# Side-chain changes in a minibinder against a DUF3122 domain-containing protein

The target was a DUF3122 domain-containing protein from unclassified Synechococcales.

Target sequence: MERSARAIGLSARLVGVAWGECWARKWAGALKRGIRQGWAIALASLFLWLGLWSGFPAPAQASIHSYPEGDPQTGSQIDQIDQQVMYRSRLSLRDNQDQAWQTILFKRIKAGQVIDFQLRLISFPGQAELPHPEALRVEQGNFQQWELPDQTLLDPQLQTVVTSLGQYDAKPLIASLERTAPLTLTVTLADQAPRQLLVPPYVLREWLQLKDLP

Starting binder sequence: DDDDDDDDEEDLKKMEELFQEFVERLAGMEGASEEALEELYFEYVDKFEDKFPYNKNFGKFLKLMQELLQ

Predicted complex (target, then binder):
């Protein structure tokens, strides 16, 4: 498929999808980097000015300058217990149809208490459509199974992308996860056969470490 | 809250810069494989989450990237 050869077509397709009107005409003129970059820059500026800014920002206002970045062991403000700390494990996976997903296990802690423990699955756009609510099935060999409740619709920040993203309560999984044998995540899709994602043992070692972080 | 407005405006500028970076890299990937596009997309999902954790604009940012890729 010529998706990569359609990078110019991506700009023209975005123009057609977004408006189908005079926006393409505005960018027919000279731009600093050409027509495709000009359209992308214009759309980015319009999006950030109109879309991102026009919504009420609802970041956790209690985490002004102290939210952690990625690696829990290098978090800059982890010693401030009255602020939120987030630990994340991120992995890109291929499903059983060789399509890409991002898998993120994250734990958020406030005042020494776990307030959020989520597994997030993000599909590449156009590859899968996730129904909500729909539990995520997790299996470890033939010996253990979990069903993680779908919490995607409870998170306001996700509402514009719920068809390509699922967020699930990880607490049932974490409560009894003890082995590093691979996990199989079975994702139900709208109007398609379910997809299976294999979480390899090295990721499970990371998840077990994340489970025990304070 | 006026302090939140100032912080939001600075954050919006940083988000615009991040999105412009994505766009410039996407533009330089003429002829790139689908796998390269997937890697780019997930790289910027990660970058947004690292810089702006739990930001209400996460879904909007992803949606704009998705529209450029479709």
């Amino acid at each position: 498929m010529e998706r990569s050869a359609r990078a110019i077509g991506l700009s023209a397709r975005l123009v057609g999808v977004a408006w189908g009107e005079c926006w393409a005409r505005k960018w027919a003129g000279a731009l600093k980097r050409g027509i495709r970059q000009g359209w992308a820059i214009a759309l980015a500026s319009l999006f950030l000015w109109l879309g991102l800014w026009s919504g009420f920002p609802a970041p956790a206002q209690a985490s002004i300058h102290s939210y952690p970045e990625g690696d829990p062991q290098t978090g800059s403000q982890i010693d401030q217990i009255d602020q939120q700390v987030m630990y994340r494990s991120r992995l890109s996976l291929r499903d059983n149809q060789d399509q890409a997903w991002q898998t993120i296990l994250f734990k958020r802690i406030k005042a020494g208490q776990v307030i959020d423990f989520q597994l997030r699955l993000i599909s590449f756009p156009g590859q899968a459509e996730l129904p909500h609510p729909e539990a995520l099935r997790v299996e470890q060999g033939n010996f253990q199974q979990w069903e993680l409740p779908d919490q995607t619709l409870l998170d306001p920040q996700l509402q514009t992308v719920v068809t390509s993203l699922g967020q699930y309560d990880a607490k049932p999984l974490i409560a009894s996860l003890e082995r590093t044998a691979p996990l199989t995540l079975t994702v139900t899709l709208a109007d398609q056969a379910p997809r299976q994602l294999l979480v390899p043992p090295y990721v499970l070692r990371e998840w077990l470490q994340l489970k025990d972080l304070p | 809250d006026d302090d939140d407005d100032d912080d939001d405006e600075e954050d919006l500028k940083k988000m615009e810069e991040l999105f412009q970076e994505f766009v410039e890299r996407l533009a330089g990937m003429e002829g790139a494989s689908e796998e390269a596009l997937e890697e780019l997309y997930f790289e910027y999902v990660d970058k947004f989450e690292d810089k702006f954790p739990y930001n209400k604009n996460f879904g909007k940012f992803l949606k704009l990237m998705q529209e450029l890729l479709q």

All structures and effects described here were computed, with outcomes drawn from comparisons of predicted interfaces rather than from measurements.

## Binder positions 62 and 42

The L62F mutant was predicted to bind the target less avidly than the parent sequence, meaning the best design so far, here the starting binder. Leu62, in binder helix 3, had only grazed target Val161 and Leu165. With phenylalanine there, the model could not place the binder reliably, so the new contacts were unknown. The larger, rigid ring may have fitted poorly, and the change was dropped.

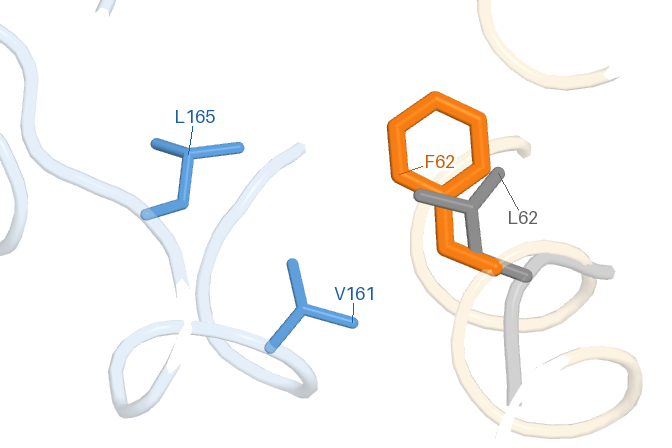
L62F beside target Val161 and Leu165, with the old side chain in gray, the new one in orange and target residues in blue. Here and below, any dashes link polar atoms that lie close in one sampled model; a bond that most other predictions lack is treated as absent in the text.

F42R had a large computed effect: it lowered affinity. Phe42, in binder helix 2, had rested against target Ala100, Trp101, Gln102, Ile122, Ser123 and Phe124, and the arginine variant gave no dependable complex. A flexible, charged side chain was probably a poor substitute for a flat, nonpolar ring on this patch, because burying a charge is costly without a partner to offset it.

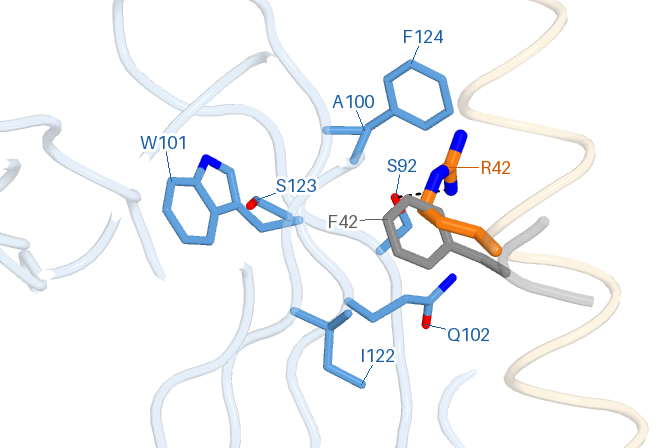
F42R with target Ala100, Trp101, Gln102, Ile122, Ser123 and Phe124.

Per the model, L62H probably impaired recognition of the target severely. The light contact of Leu62 with target Val161 and Leu165 gave way to an uncertain binding geometry. Like phenylalanine, histidine put a rigid ring at this position, but it also brought polar nitrogens toward aliphatic neighbors, which may explain the larger penalty.

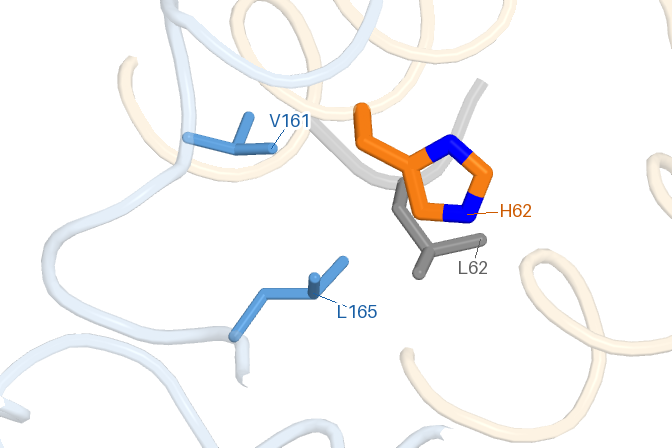
L62H beside target Val161 and Leu165.

The F42H mutant was expected to bind far less avidly than the parent sequence, and its position on the target was unresolved. Histidine kept a flat ring where Phe42 had lain across the target's Ala100 to Gln102 and Ile122 to Phe124 segments, but that ring was smaller and more polar. Together with the arginine result, this suggested that the site needed a sizable hydrophobic surface. Phe42 was retained.

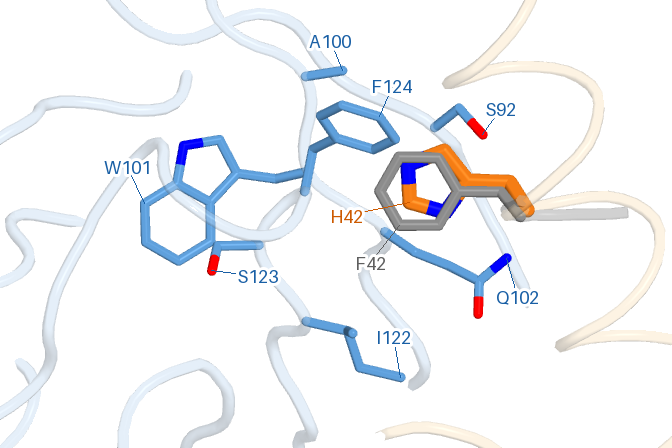
F42H, laid onto the parent's pose, with target Ala100, Trp101, Gln102, Ile122, Ser123 and Phe124.

## Helix 2 and the loop before it

For E38I, the modelled result was essentially unchanged affinity. Glu38, in binder helix 2, had formed a salt bridge with target Arg94 and packed against Ala100 and Phe124. Isoleucine kept only the Phe124 contact, and as the binder shifted, its Phe42 lost touch with that same residue. The salt bridge therefore appeared dispensable, perhaps because exposed ion pairs compete with water. With no advantage, the change was not carried forward.

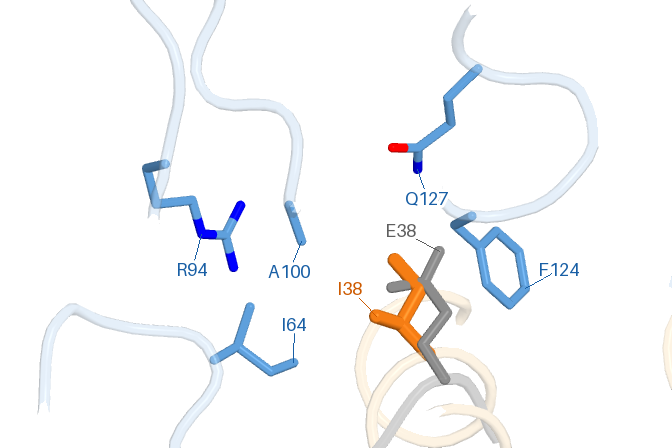
E38I with target Arg94, Ala100, Phe124 and Gln127.

According to the model, S33Q probably left recognition of the target intact. Neither serine nor glutamine at this binder loop position made a persistent target contact. The pose did move: binder Glu38 gained a hydrogen bond to target Gln127 and binder Leu64 met target Trp19, while binder Leu12 and Lys60 left target Trp53 and Leu52, respectively. These exchanges brought no net benefit, and Ser33 stayed.

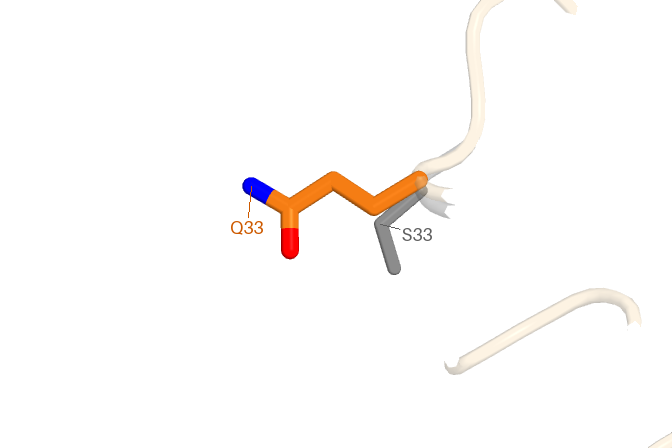
S33Q, with the parent laid onto the new pose and no target residue close enough to be drawn.

The Y41R mutant was predicted to bind much less avidly than the parent sequence. Tyr41, in binder helix 2, had packed against Phe124 and Pro125 in a target loop, whereas the arginine variant could not be docked with any certainty. Aromatic rings pack well against both phenylalanine and proline, and losing that flat surface while adding a charge was the likely cause.

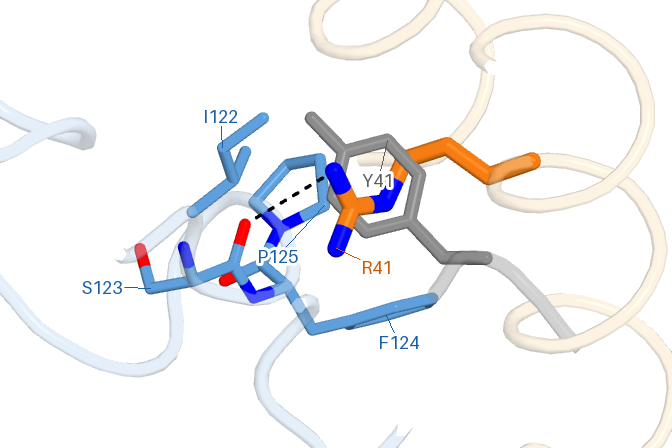
Y41R with target Ile122, Ser123, Phe124 and Pro125.

D46S had a large effect in the calculation: it raised affinity. Asp46, in binder helix 2, had made a salt bridge and a backbone hydrogen bond with target Arg90, along with a hydrogen bond to target Gln102. Serine kept a hydrogen bond to Gln102 and packed against Arg90, which gained a salt bridge with binder Glu49. In the adjusted pose, binder Pro53 reached target Asp79 and Ile81, while binder Leu12 and Lys60 lost their contacts.

Asp46 had sat close to binder Glu49 and Asp50, so a small, neutral side chain may have relieved crowding among like charges while leaving Arg90 well paired. This variant became the parent sequence.

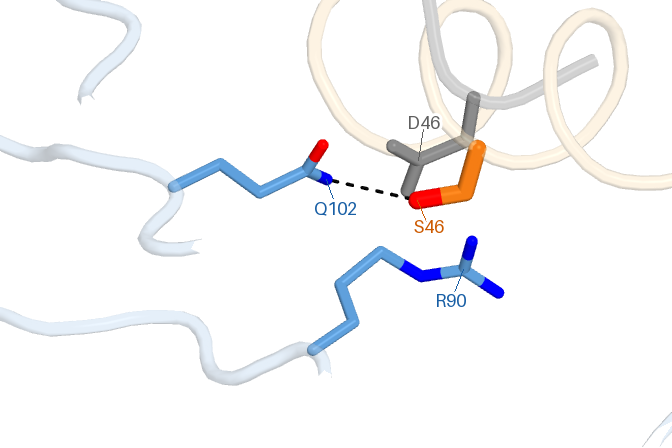
D46S with target Arg90 and Gln102.

## Helix 1 and the end of helix 2

In the model, F19Y probably left recognition of the target much as it was. Phe19, in binder helix 1, had only brushed target Trp19, and tyrosine found no lasting partner. The binder shifted, separating its Pro53 from target Asp79 and Ile81 and its Tyr54 from target Met86. Those contacts seemed to matter little, and the change was set aside.

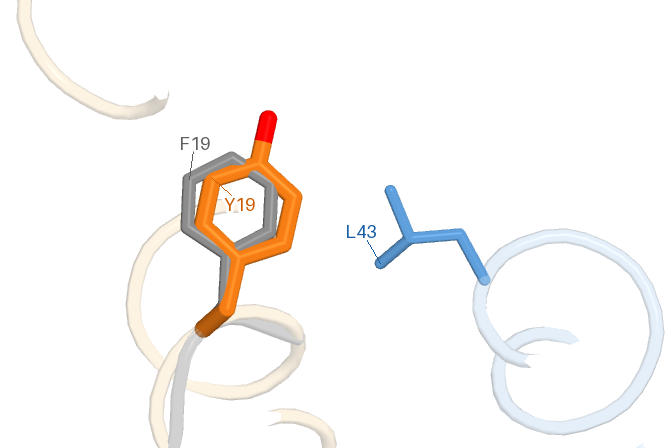
F19Y near target Leu43, with the parent laid onto the new pose.

The E49M mutant was expected to bind far less avidly than the parent sequence. Glu49, in binder helix 2, had formed salt bridges with target Arg90 and Arg120. Methionine instead packed against target Ile104 and made a backbone hydrogen bond to Arg88. In the altered pose, binder Asp50, Pro53 and Tyr54 engaged target Tyr67, while binder Glu38 left Ala100 and Pro53 left Asp79 and Ile81.

The new contacts apparently could not replace a carboxylate that served both arginines. Unlike the acids at positions 38 and 46, Glu49 appeared to be needed, and it was kept.

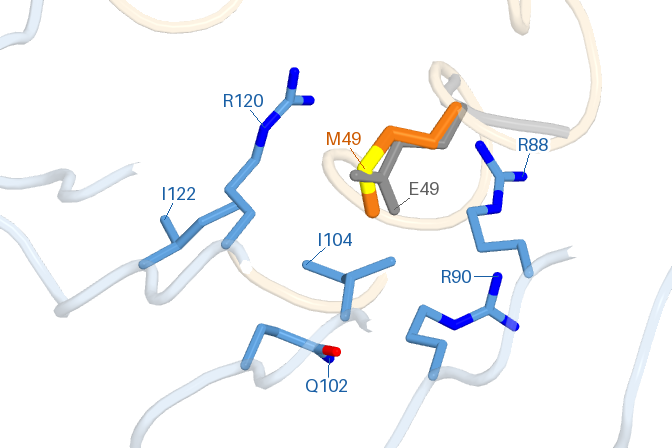
E49M with target Arg88, Arg90, Ile104 and Arg120.

## Helix 3

The computed consequence of L69V was higher affinity. Leu69, at the end of binder helix 3, had packed against target Phe124, and valine contacted both Phe124 and Pro125. The accompanying shift cost the contacts of binder Glu38 with target Ala100 and of binder Pro53 with target Asp79 and Ile81. The shorter, branched side chain may have let the helix end settle more closely against the target loop. The parent sequence now carried D46S+L69V.

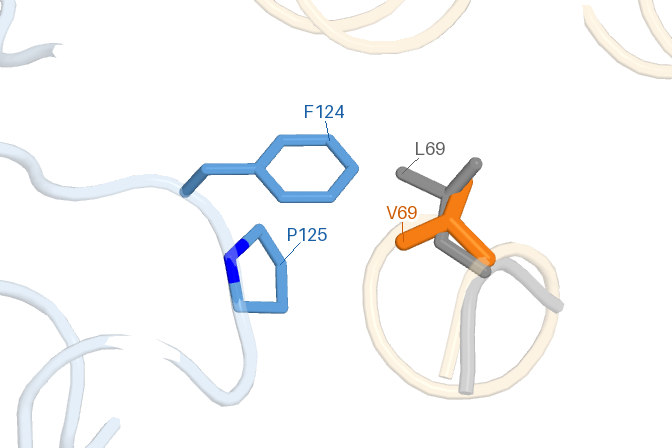
L69V with target Phe124 and Pro125, with the parent laid onto the new pose.

Per the model, L62F probably impaired recognition in this updated parent sequence as well. Leu62 had made only glancing contact with target Val162 and Leu165, while phenylalanine packed against Ile122, Val161 and Leu165. However, binder Phe58 lost target Leu158, and binder Gly59 lost its backbone-to-backbone hydrogen bond with target Gln157. A new backbone hydrogen bond from binder Asn55 to Gln157 and the return of Glu38 to target Ala100 did not compensate.

The ring seemed to gain its own contacts by displacing the start of helix 3. This was consistent with both earlier ring substitutions at the position, and Leu62 remained.

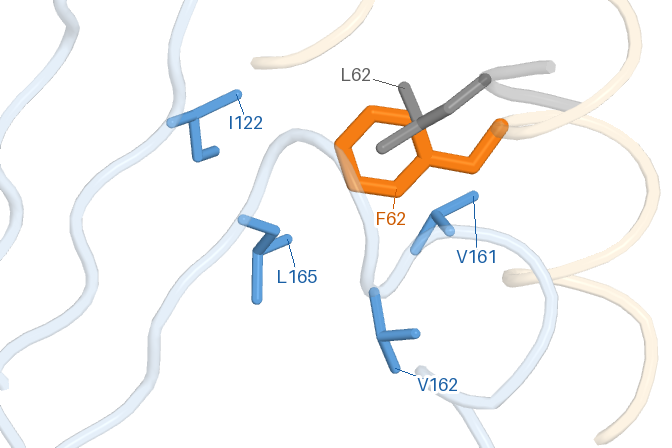
L62F with target Ile122, Val161, Val162 and Leu165.

The L64F mutant was predicted to bind far less avidly than the parent sequence, and it yielded no trustworthy arrangement of the two chains. Leu64, in binder helix 3, had no consistent target partner, so the contacts did not explain the loss. The larger ring might have disturbed packing within the binder itself. The change was discarded.

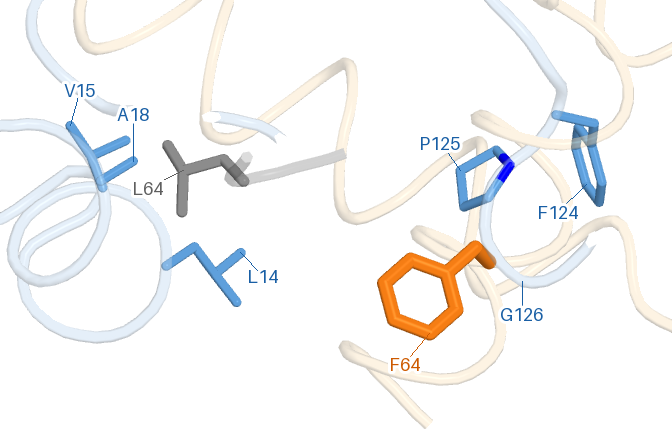
L64F, laid onto the parent's pose, with target Leu14, Val15, Ala18, Phe124, Pro125 and Gly126.

For F58L, the predicted effect was a large drop in affinity. Phe58, near the start of binder helix 3, had packed against target Arg120, Gln157 and Leu158, but leucine reached only Gln157. Binder Pro53 and Asn55 gained backbone hydrogen bonds to Gln157 as the pose moved, without making up the loss. Hydrophobicity alone appeared insufficient, probably because the broad aromatic face could span Leu158 and Arg120 and interact favorably with the arginine's charge. Phe58 was preserved.

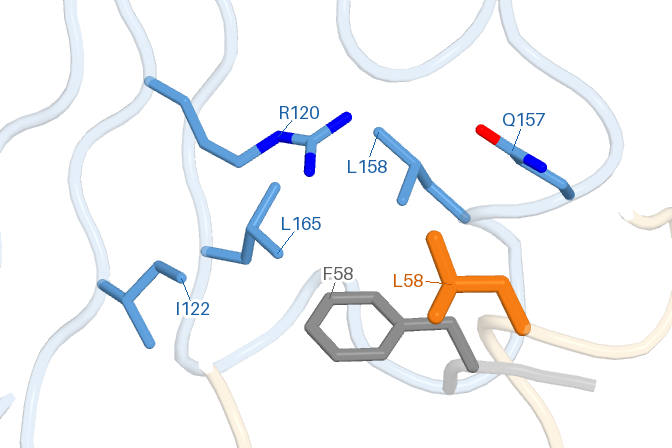
F58L with target Arg120, Ile122, Gln157, Leu158 and Leu165.

## Positions facing target Pro125

By the model's account, Q66H probably left recognition of the target intact. Gln66, in binder helix 3, had packed against target Pro125. Histidine kept that contact and added target Val162, which binder Lys63 also touched after a shift in pose. The position appeared to tolerate another mostly neutral, polar side chain, but the extra contacts gave no computed gain and the change was not adopted.

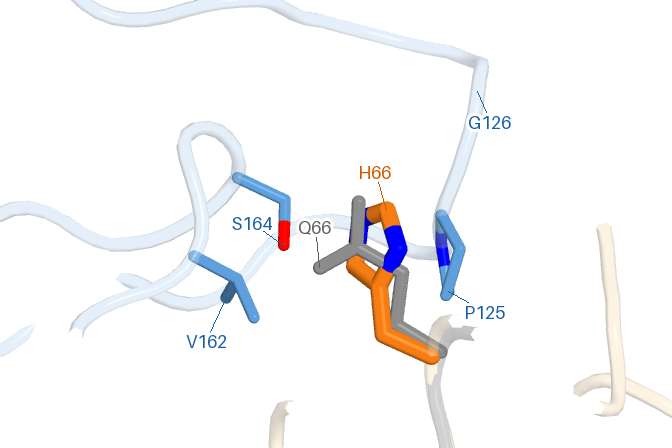
Q66H with target Pro125, Gly126, Val162 and Ser164, with the parent laid onto the new pose.

The Y41W mutant was expected to bind more avidly than the parent sequence. Tryptophan kept the packing of Tyr41 against target Phe124 and Pro125, extended it to Ile122, and formed a hydrogen bond to the backbone of Ser123. With the binder repositioned, its Leu62 packed against target Val162 and its Glu38 lost the salt bridge to target Arg94.

The indole offered a larger flat surface and an NH donor, both of which plausibly suited this loop. That reading also fitted the loss seen when arginine removed the aromatic ring. The change joined the parent sequence.

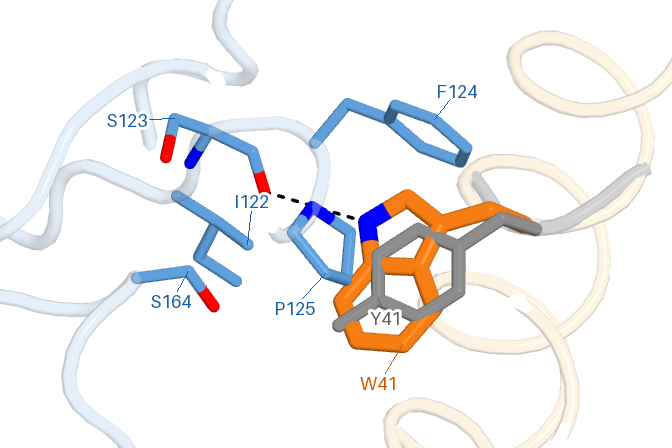
Y41W with target Ile122, Ser123, Phe124, Pro125 and Ser164, with the parent laid onto the new pose.

The modelled effect of Q66E was lower affinity. Glutamate packed against target Pro125 as glutamine had, but the pose changed. Binder Trp41 lost its hydrogen bond to the target Ser123 backbone and binder Tyr54 left target Gln157, while binder Asp50 and Tyr54 gained contacts with target Tyr67. Since histidine had been tolerated here in the previous parent, the penalty probably came from placing a negative charge beside an uncharged part of the target. Gln66 was kept.

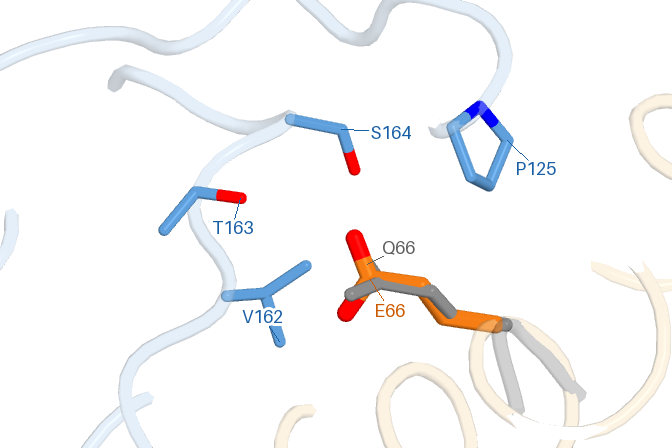
Q66E with target Pro125, Val162, Thr163 and Ser164, with the parent laid onto the new pose.

## The resulting interface

The best design overall carried Y41W+D46S+L69V. It was predicted to bind far better than the starting binder, and its interface was modelled with confidence.

Final binder sequence: DDDDDDDDEEDLKKMEELFQEFVERLAGMEGASEEALEELWFEYVSKFEDKFPYNKNFGKFLKLMQELVQ

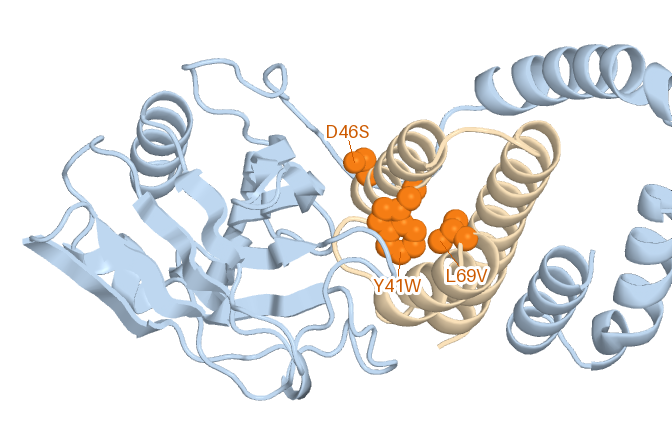
The final complex, with the target in pale blue, the binder in pale orange and the side chains that differ from the start as orange spheres.

The predictions favored an interface built on binder helices 2 and 3, with aromatic side chains at three positions. These were tryptophan at 41 against target Ile122 to Pro125, phenylalanine at 42 across the Ala100 to Gln102 and Ile122 to Phe124 segments, and phenylalanine at 58 against Arg120 and Leu158. Beside the target's arginines, they favored glutamate at 49, pairing with Arg90 and Arg120, and a small, neutral serine at 46, hydrogen bonding to Arg90 and Gln102. Binder Asp50 also paired with target Arg88 and Arg90, although it was never varied.

Along helix 3, the predictions favored leucine at 62 and 64, an uncharged polar residue at 66, and a compact valine at 69 against target Phe124 and Pro125. Binder positions 19, 33 and 38 tolerated the changes tried. The changes to avoid, by these predictions, were arginine at 41, arginine or histidine at 42, loss of the charge at 49 or the ring at 58, rings at 62 or 64, and a negative charge at 66.